A minibinder against a Planctomycetota helix-turn-helix protein

The binder covers a largely helical surface on a DNA binding HTH domain-containing protein from Planctomycetota. The patch runs from a proline-rich loop and a tryptophan-bearing helix to a second helix, where aliphatic side chains lie among charged ones.

Target sequence: MHHNEPNLPTTTHEGLDLPDVPAEHSPLPRAAWQQGLEQEVLWLLTQKVSSIREEIYDRVDEILLRTTLEATGGNISQASHRLGISRPTLRSRLRQLKIEMPTS

Starting binder, 84 residues: SVEEQSEALAAEAYRRARNAEEFERLFRAATLRLGTRILRRSGSERAIRQVELALIIFIGAVAYGRGLFAERDRRARRSGRRPQ

The two are predicted to dock like this:
């Protein structure tokens, strides 16, 4: 009902009506990411995806695998050890997510 | 904390971005740099969990920020002004 009026926590002393002055950018409120995550899950439920869990994991892995490879200098053995998965599993995920693999 | 750092990165990306696509792009790059730094500093399993937390925050904050930009666009159209 009132979702077009975002809850901005920064200051509320006189926040009754500020129609003429454009709202300044506010920092994202605390827990904004939790609300956003809930919205994303609800959105995925409406999309009839085959697996919401896989959708989220793919997004996480797309970044997690890149950062782990970067931190280990592209060393697949070290990256798989840090991630707690086998080298074949890591290679398979990298291929599935179209992440470039080092040639070692 | 990683949560505080991730939220600060989101806020800065939001301030810099002109639209939701730019917001996500800036925030993604910052999150990647944070995660790499965490993993280079520590070899522990906790470091992986910290990066995972940062990524969950990234996903959620991007979704929230898209809503903020959509609201800005809607208000601009109602006023008859272009965003610029």
């Amino acid at each position: 009902m009132h979702h077009n009026e975002p809850n901005l926590p920064t200051t509320t002393h006189e926040g009754l009506d500020l129609p003429d002055v454009p709202a300044e950018h506010s920092p994202l409120p605390r827990a904004a990411w939790q609300q956003g995550l809930e919205q994303e899950v609800l959105w995925l439920l409406t999309q009839k995806v085959s697996s919401i869990r896989e959708e989220i994991y793919d997004r996480v892995d797309e970044i997690l695998l890149r950062t782990t490879l970067e931190a280990t200098g592209g060393n697949i053995s070290q990256a798989s050890h840090r991630l707690g998965i086998s080298r074949p599993t890591l290679r398979s995920r990298l291929r599935q997510l179209k992440i470039e693999m080092p040639t070692s | 904390s990683v949560e505080e750092q991730s939220e600060a990165l989101a806020a800065e990306a939001y301030r810099r971005a002109r639209n939701a696509e730019e917001f996500e792009r800036l925030f993604r790059a910052a999150t990647l740099r944070l995660g790499t730094r965490i993993l280079r500093r520590s070899g522990s399993e906790r470091a992986i969990r910290q990066v995972e937390l940062a990524l969950i925050i990234f996903i959620g904050a991007v979704a929230y920020g898209r809503g903020l930009f959509a609201e800005r666009d809607r208000r601009a159209r109602r006023s008859g002004r272009r965003p610029q």

All structures and effects here come from computed models, and none is measured. Each step makes a substitution in the current lead, initially the starting binder, and is compared with it.

The first step is G to E at position 60, in the binder's third helix, where glycine grazes target A32, W33, G36 and L37. The mutant should bind far less avidly than the current lead. No reliable pose emerges, probably because the closely approaching helices leave no room for a side chain.

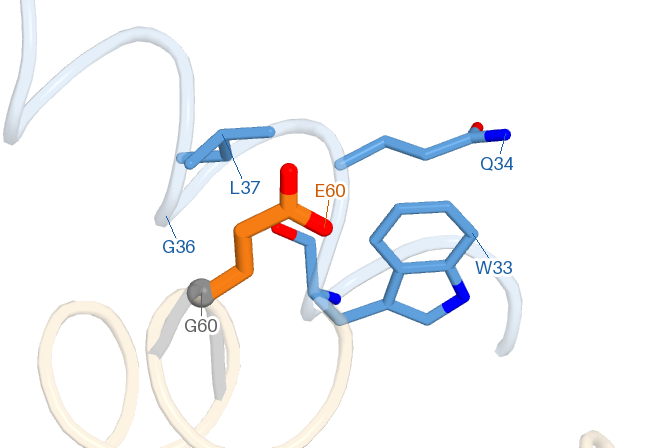
G to E at position 60, overlaid on the earlier pose near target W33, Q34, G36 and L37, with the old residue gray, the new orange and the target blue. The close-ups each come from a single predicted structure, whose polar contacts are dashed; the description keeps to bonds found in a majority of the models.

The same glycine is next replaced by a hydrophobic residue, G to L at position 60. This greatly weakens predicted binding. Again the model cannot place the binder with confidence, suggesting that size, more than charge, is the obstacle.

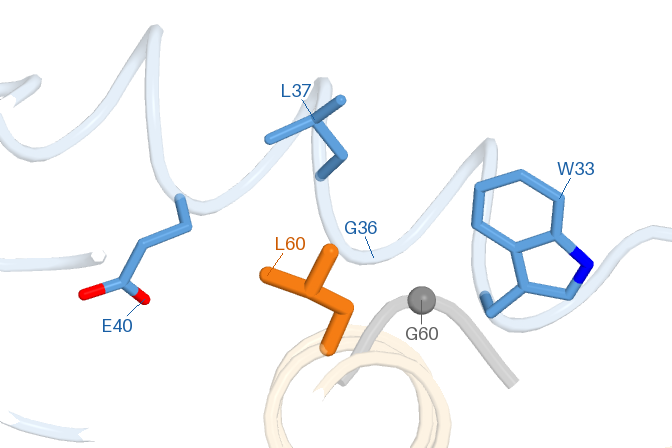
G to L at position 60, with target W33, G36, L37 and E40.

L to F at position 55 alters a third-helix leucine resting against target V60, I63 and L64. Bearing this substitution, the binder is predicted to bind less strongly. The phenylalanine keeps only I63, and the pose shifts: binder I48 and E52 reach target L64 and V60, while binder T36 and I56 lose target E70 and W33. The rigid ring seems to fit this aliphatic patch poorly.

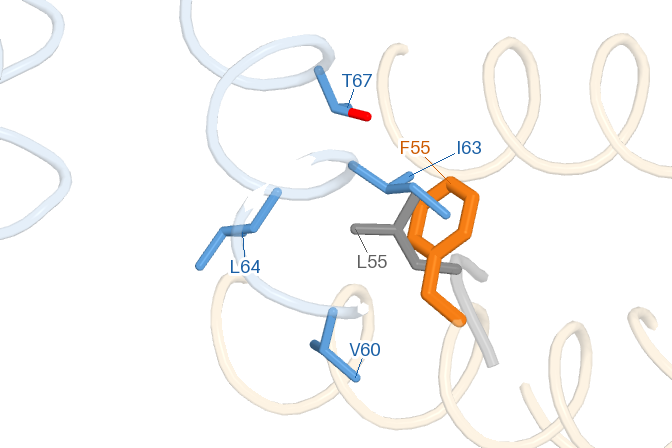
L to F at position 55, with target V60, I63, L64 and T67.

In the first helix, A to R at position 11 replaces an alanine that just brushes target L28. The mutant should bind more avidly, and it becomes the current lead. Arginine hydrogen-bonds to the L28 backbone, and binder E7 gains a bond to the backbone of target A31. The long side chain likely helps by reaching a loop carbonyl that alanine cannot engage.

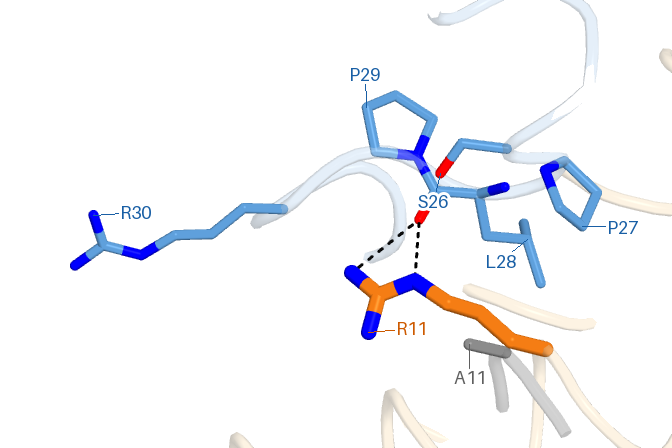
A to R at position 11, with target S26 through R30.

I to V at position 59 shortens a third-helix side chain lying against target I56 and R59. The substitution strengthens predicted binding and is carried forward. Valine only skims target L37, I56, R59 and V60, while binder R11 gains target S26 and binder E3 stops packing against target W33. These contacts do not readily explain the gain, though a smaller residue may let the helices settle together.

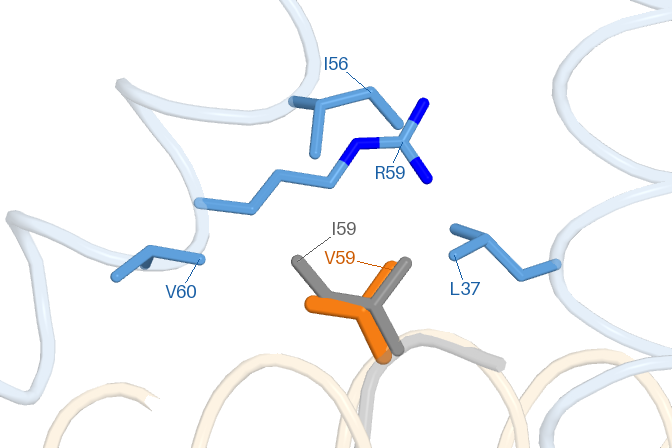
I to V at position 59, with target L37, I56, R59 and V60.

R to E at position 28 reverses a charge in the second helix, where arginine forms a salt bridge with target E62 and leans on I63. With this substitution, the binder is expected to bind less strongly. Glutamate keeps I63 and pairs with target R66 instead, while binder L32 loses target T67. The new salt bridge apparently compensates only in part for the old one.

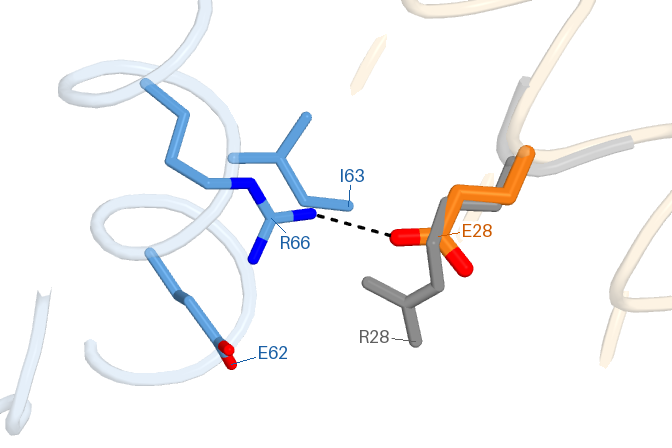
R to E at position 28, with target E62, I63 and R66.

G to H at position 60 returns to the glycine, still in light contact with target W33, G36 and L37. The mutant should bind much less avidly than the current lead. Its placement is uncertain, as with glutamate and leucine. Acidic, aliphatic and aromatic replacements all behave alike, which points to a lack of space.

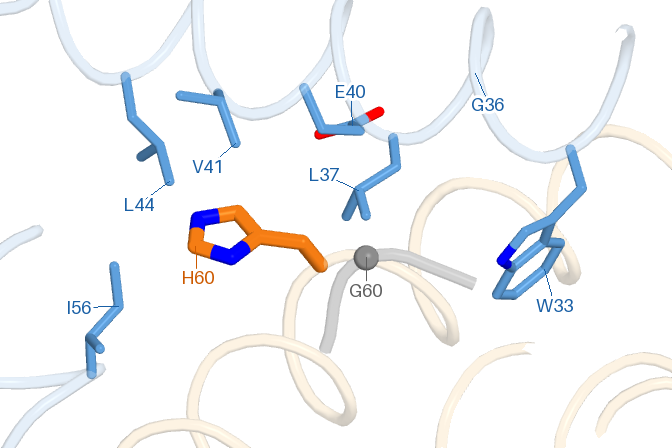
G to H at position 60, with nearby target residues including W33, G36, L37 and E40.

Y to V at position 14 removes a first-helix ring that sits against target P27 and L28. This leaves predicted binding essentially unchanged, and the lead keeps its tyrosine. Valine touches the same residues. Binder R16 gains target L16, while binder L32 and L68 lose target T67 and L28. A modest hydrophobic side chain seems sufficient against this loop.

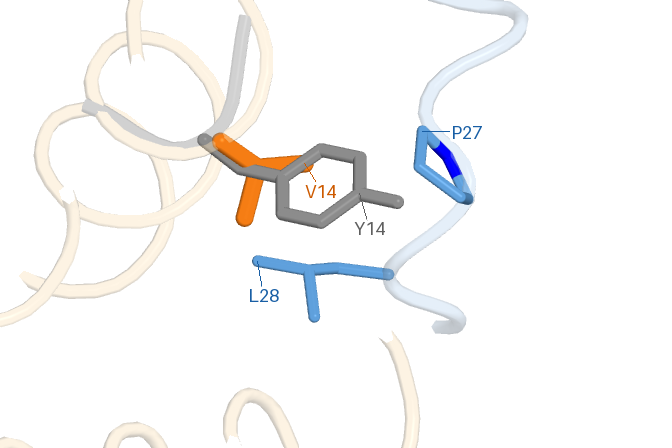
Y to V at position 14, with target P27 and L28 and the old binder overlaid on the new pose.

R to L at position 28 puts a neutral residue in place of the arginine that engages target E62 and I63. The resulting binder is predicted to bind far less strongly. Leucine still meets I63 but cannot form a salt bridge. Set beside the milder loss with glutamate, this suggests that the position needs a charge pair as well as packing.

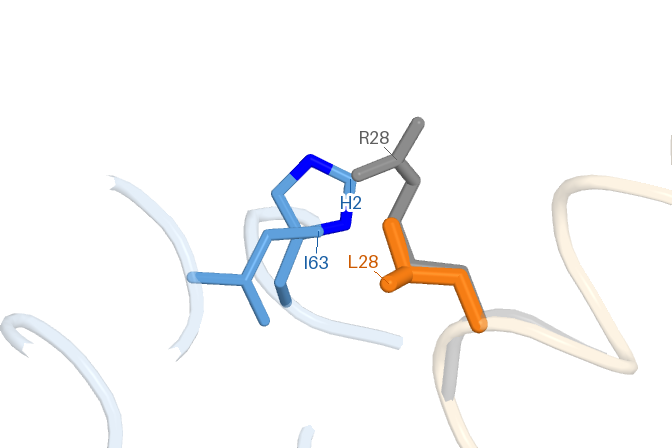
R to L at position 28, with target H2 and I63 and the old binder overlaid on the new pose.

L to F at position 55 is now tried in the lead carrying R11 and V59, where leucine still contacts target V60, I63 and L64. The mutant should bind far less avidly. The ring meets I63, L64 and T67 but misses V60. Binder E3 regains packing against target W33, but binder R28 loses target I63 and binder Y64 loses target G36. In both backgrounds, the extra bulk appears to disturb contacts elsewhere.

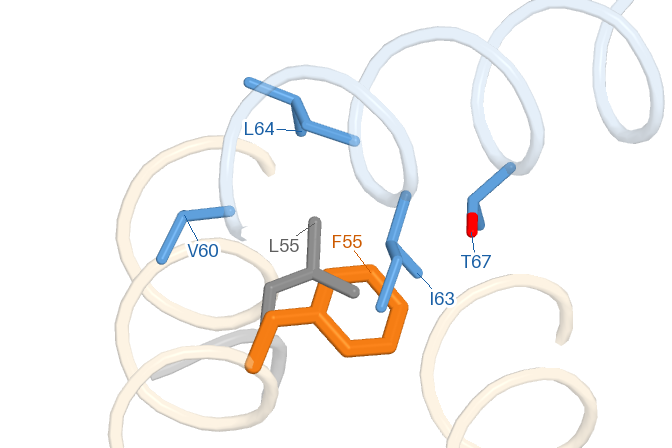
L to F at position 55, with target V60, I63, L64 and T67.

L to Q at position 39 changes a second-helix leucine that covers target T67, T68 and A71 and bonds through the backbone to R82. The substitution weakens modelled binding. Glutamine keeps that bond and adds hydrogen bonds to both threonines, but the pose moves. Target A71 loses its contacts with binder positions 36 and 39, target T67 loses binder L32, and target R82 loses its backbone bond with binder S42. The added polar bonds probably do not repay the lost hydrophobic fit.

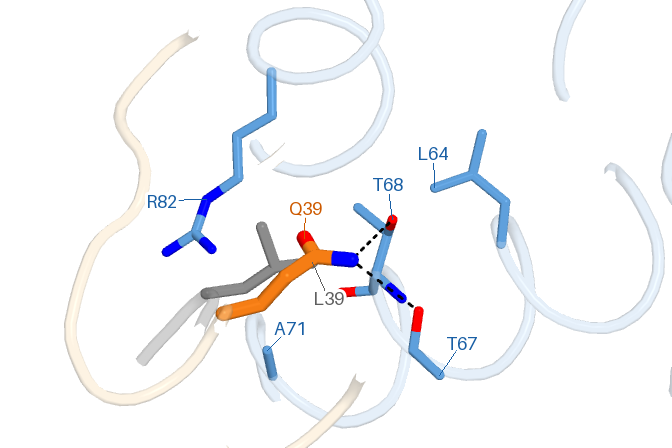
L to Q at position 39, with target L64, T67, T68, A71 and R82.

A to Q at position 61 lengthens a third-helix residue that rests on target W33. Bearing it, the binder should bind with about the same strength, so the current lead stands. Glutamine also lies against W33, and binder E3 resumes packing there. Unlike neighboring position 60, this site seems to have room to spare.

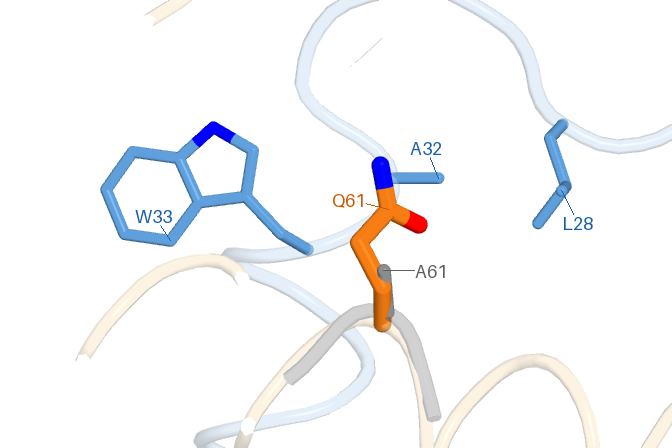
A to Q at position 61, with target L28, A32 and W33.

Near the binder's N terminus, E to F at position 4 replaces a glutamate in marginal contact with target R30. The mutant should bind about as well as the current lead and is not kept. Phenylalanine finds no consistent partner, and binder L32 loses target T67. The position probably lies too far out to matter much.

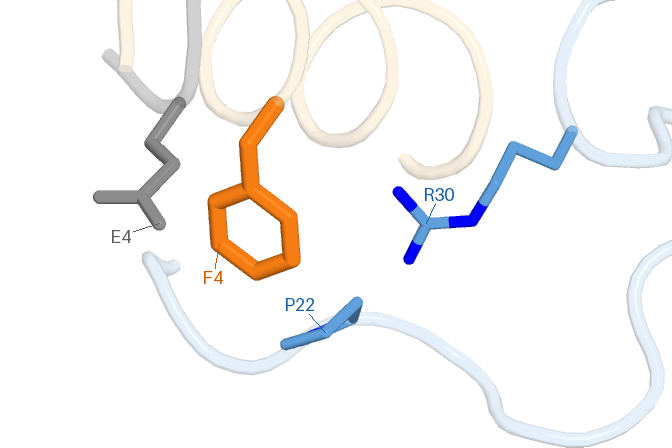
E to F at position 4, with target P22 and R30.

G to S at position 43 falls in the loop between the binder's second and third helices, where glycine lightly touches target R82. It leaves predicted binding much as it was, and glycine stays. Serine makes the same faint contact, so its hydroxyl apparently adds little.

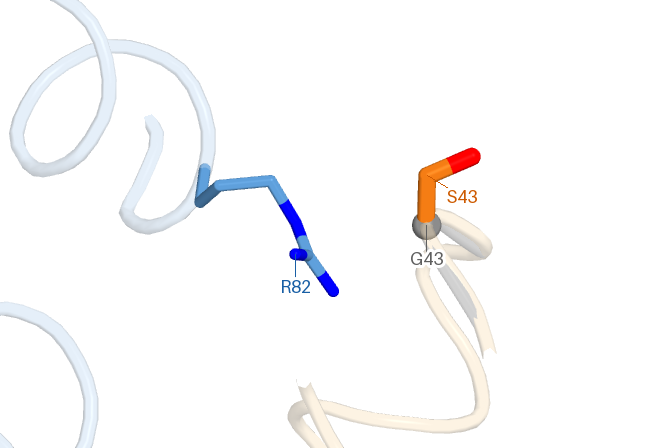
G to S at position 43, with target R82 and the old binder overlaid on the new pose.

T to V at position 36 swaps a hydroxyl for a methyl on a second-helix residue facing target E70 and A71. With this substitution, the binder is predicted to bind more strongly, and it becomes the current lead. Valine keeps both contacts and adds target T67, which binder L32 gives up, while binder E3 again packs against target W33. A nonpolar group of similar shape likely suits the methyl groups of T67 and A71 better.

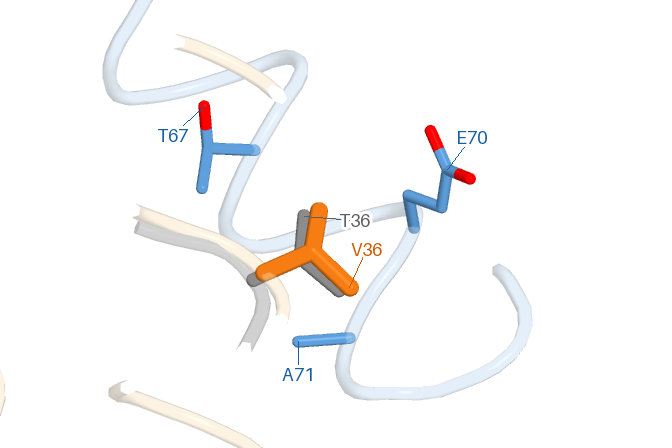
T to V at position 36, with target T67, E70 and A71.

R to G at position 28 removes the side chain that pairs with target E62, rests on I63 and sits near the like-charged target R66. The mutant should bind far less avidly. Glycine makes no lasting contact, and the binder's own R66 now lies near target R59, a possible repulsion. As with leucine, the missing salt bridge is a likely cause, and glycine may also loosen the helix.

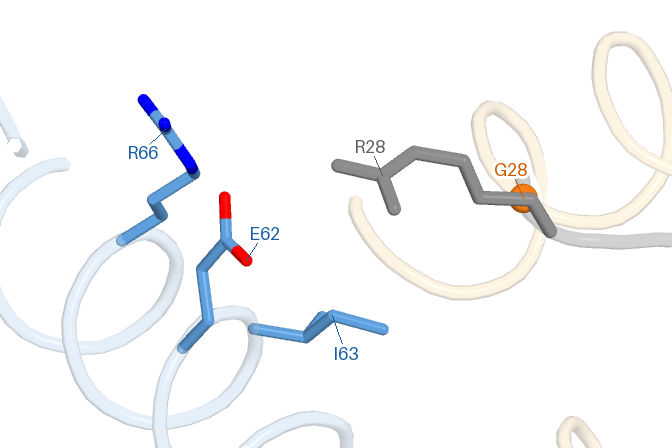
R to G at position 28, with target E62, I63 and R66.

A to Q at position 61 is repeated in the lead carrying V36, with alanine still against target W33. The substitution leaves computed binding about the same and is not adopted. Glutamine maintains the W33 contact, and binder I56 picks up target V60. The longer side chain again seems to be accommodated without benefit.

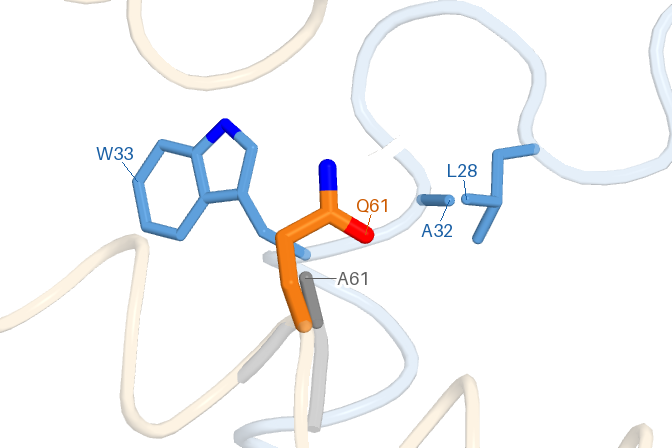
A to Q at position 61, with target L28, A32 and W33.

E to N at position 4 revisits the glutamate that grazes target R30. Bearing asparagine, the binder is expected to bind with similar strength, and the lead is retained. The amide hydrogen-bonds to R30, while binder R66 comes near target R59. Together with the phenylalanine result, this suggests a peripheral site where even a new hydrogen bond counts for little.

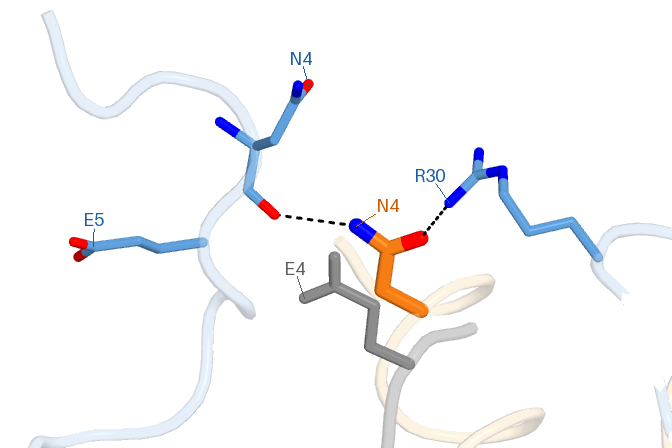
E to N at position 4, with target N4, E5 and R30.

The best design overall combines A to R at position 11, I to V at position 59 and T to V at position 36. Its interface is modelled with confidence, and it is predicted to bind far better than the starting binder.

Final binder: SVEEQSEALAREAYRRARNAEEFERLFRAATLRLGVRILRRSGSERAIRQVELALIIFVGAVAYGRGLFAERDRRARRSGRRPQ

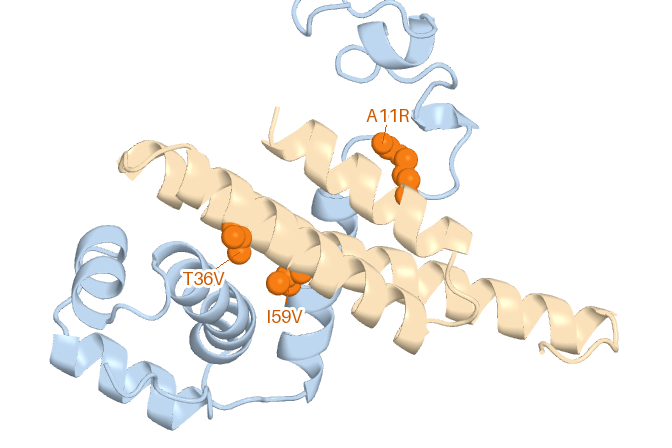
The final complex, with the target pale blue, the binder pale orange and the side chains that differ from the start as orange spheres.

Against this target, the predictions favor glycine at binder position 60, beside target W33, G36 and L37, and valine over isoleucine at 59. Binder E3, E7, I56, I57 and A61 surround target W33, while Y14, Y64 and L68 cover the adjoining loop. Arginine at 11 is favored for reaching that loop's backbone.

Along the other target helix, the models prefer aliphatic residues: leucine at binder position 55 against target V60, I63 and L64, and valine at 36 and leucine at 39 around target T67 and A71. Arginine at binder position 28 is preferred as the partner of target E62, and the binder's backbone around positions 39 to 43 holds target R82.

The changes predicted to cost binding are a bulkier residue at binder position 60, a phenylalanine ring at 55, a polar amide at 39 and loss of the arginine at 28. Binder positions 4, 14, 43 and 61 tolerate the substitutions tried, with no clear predicted gain.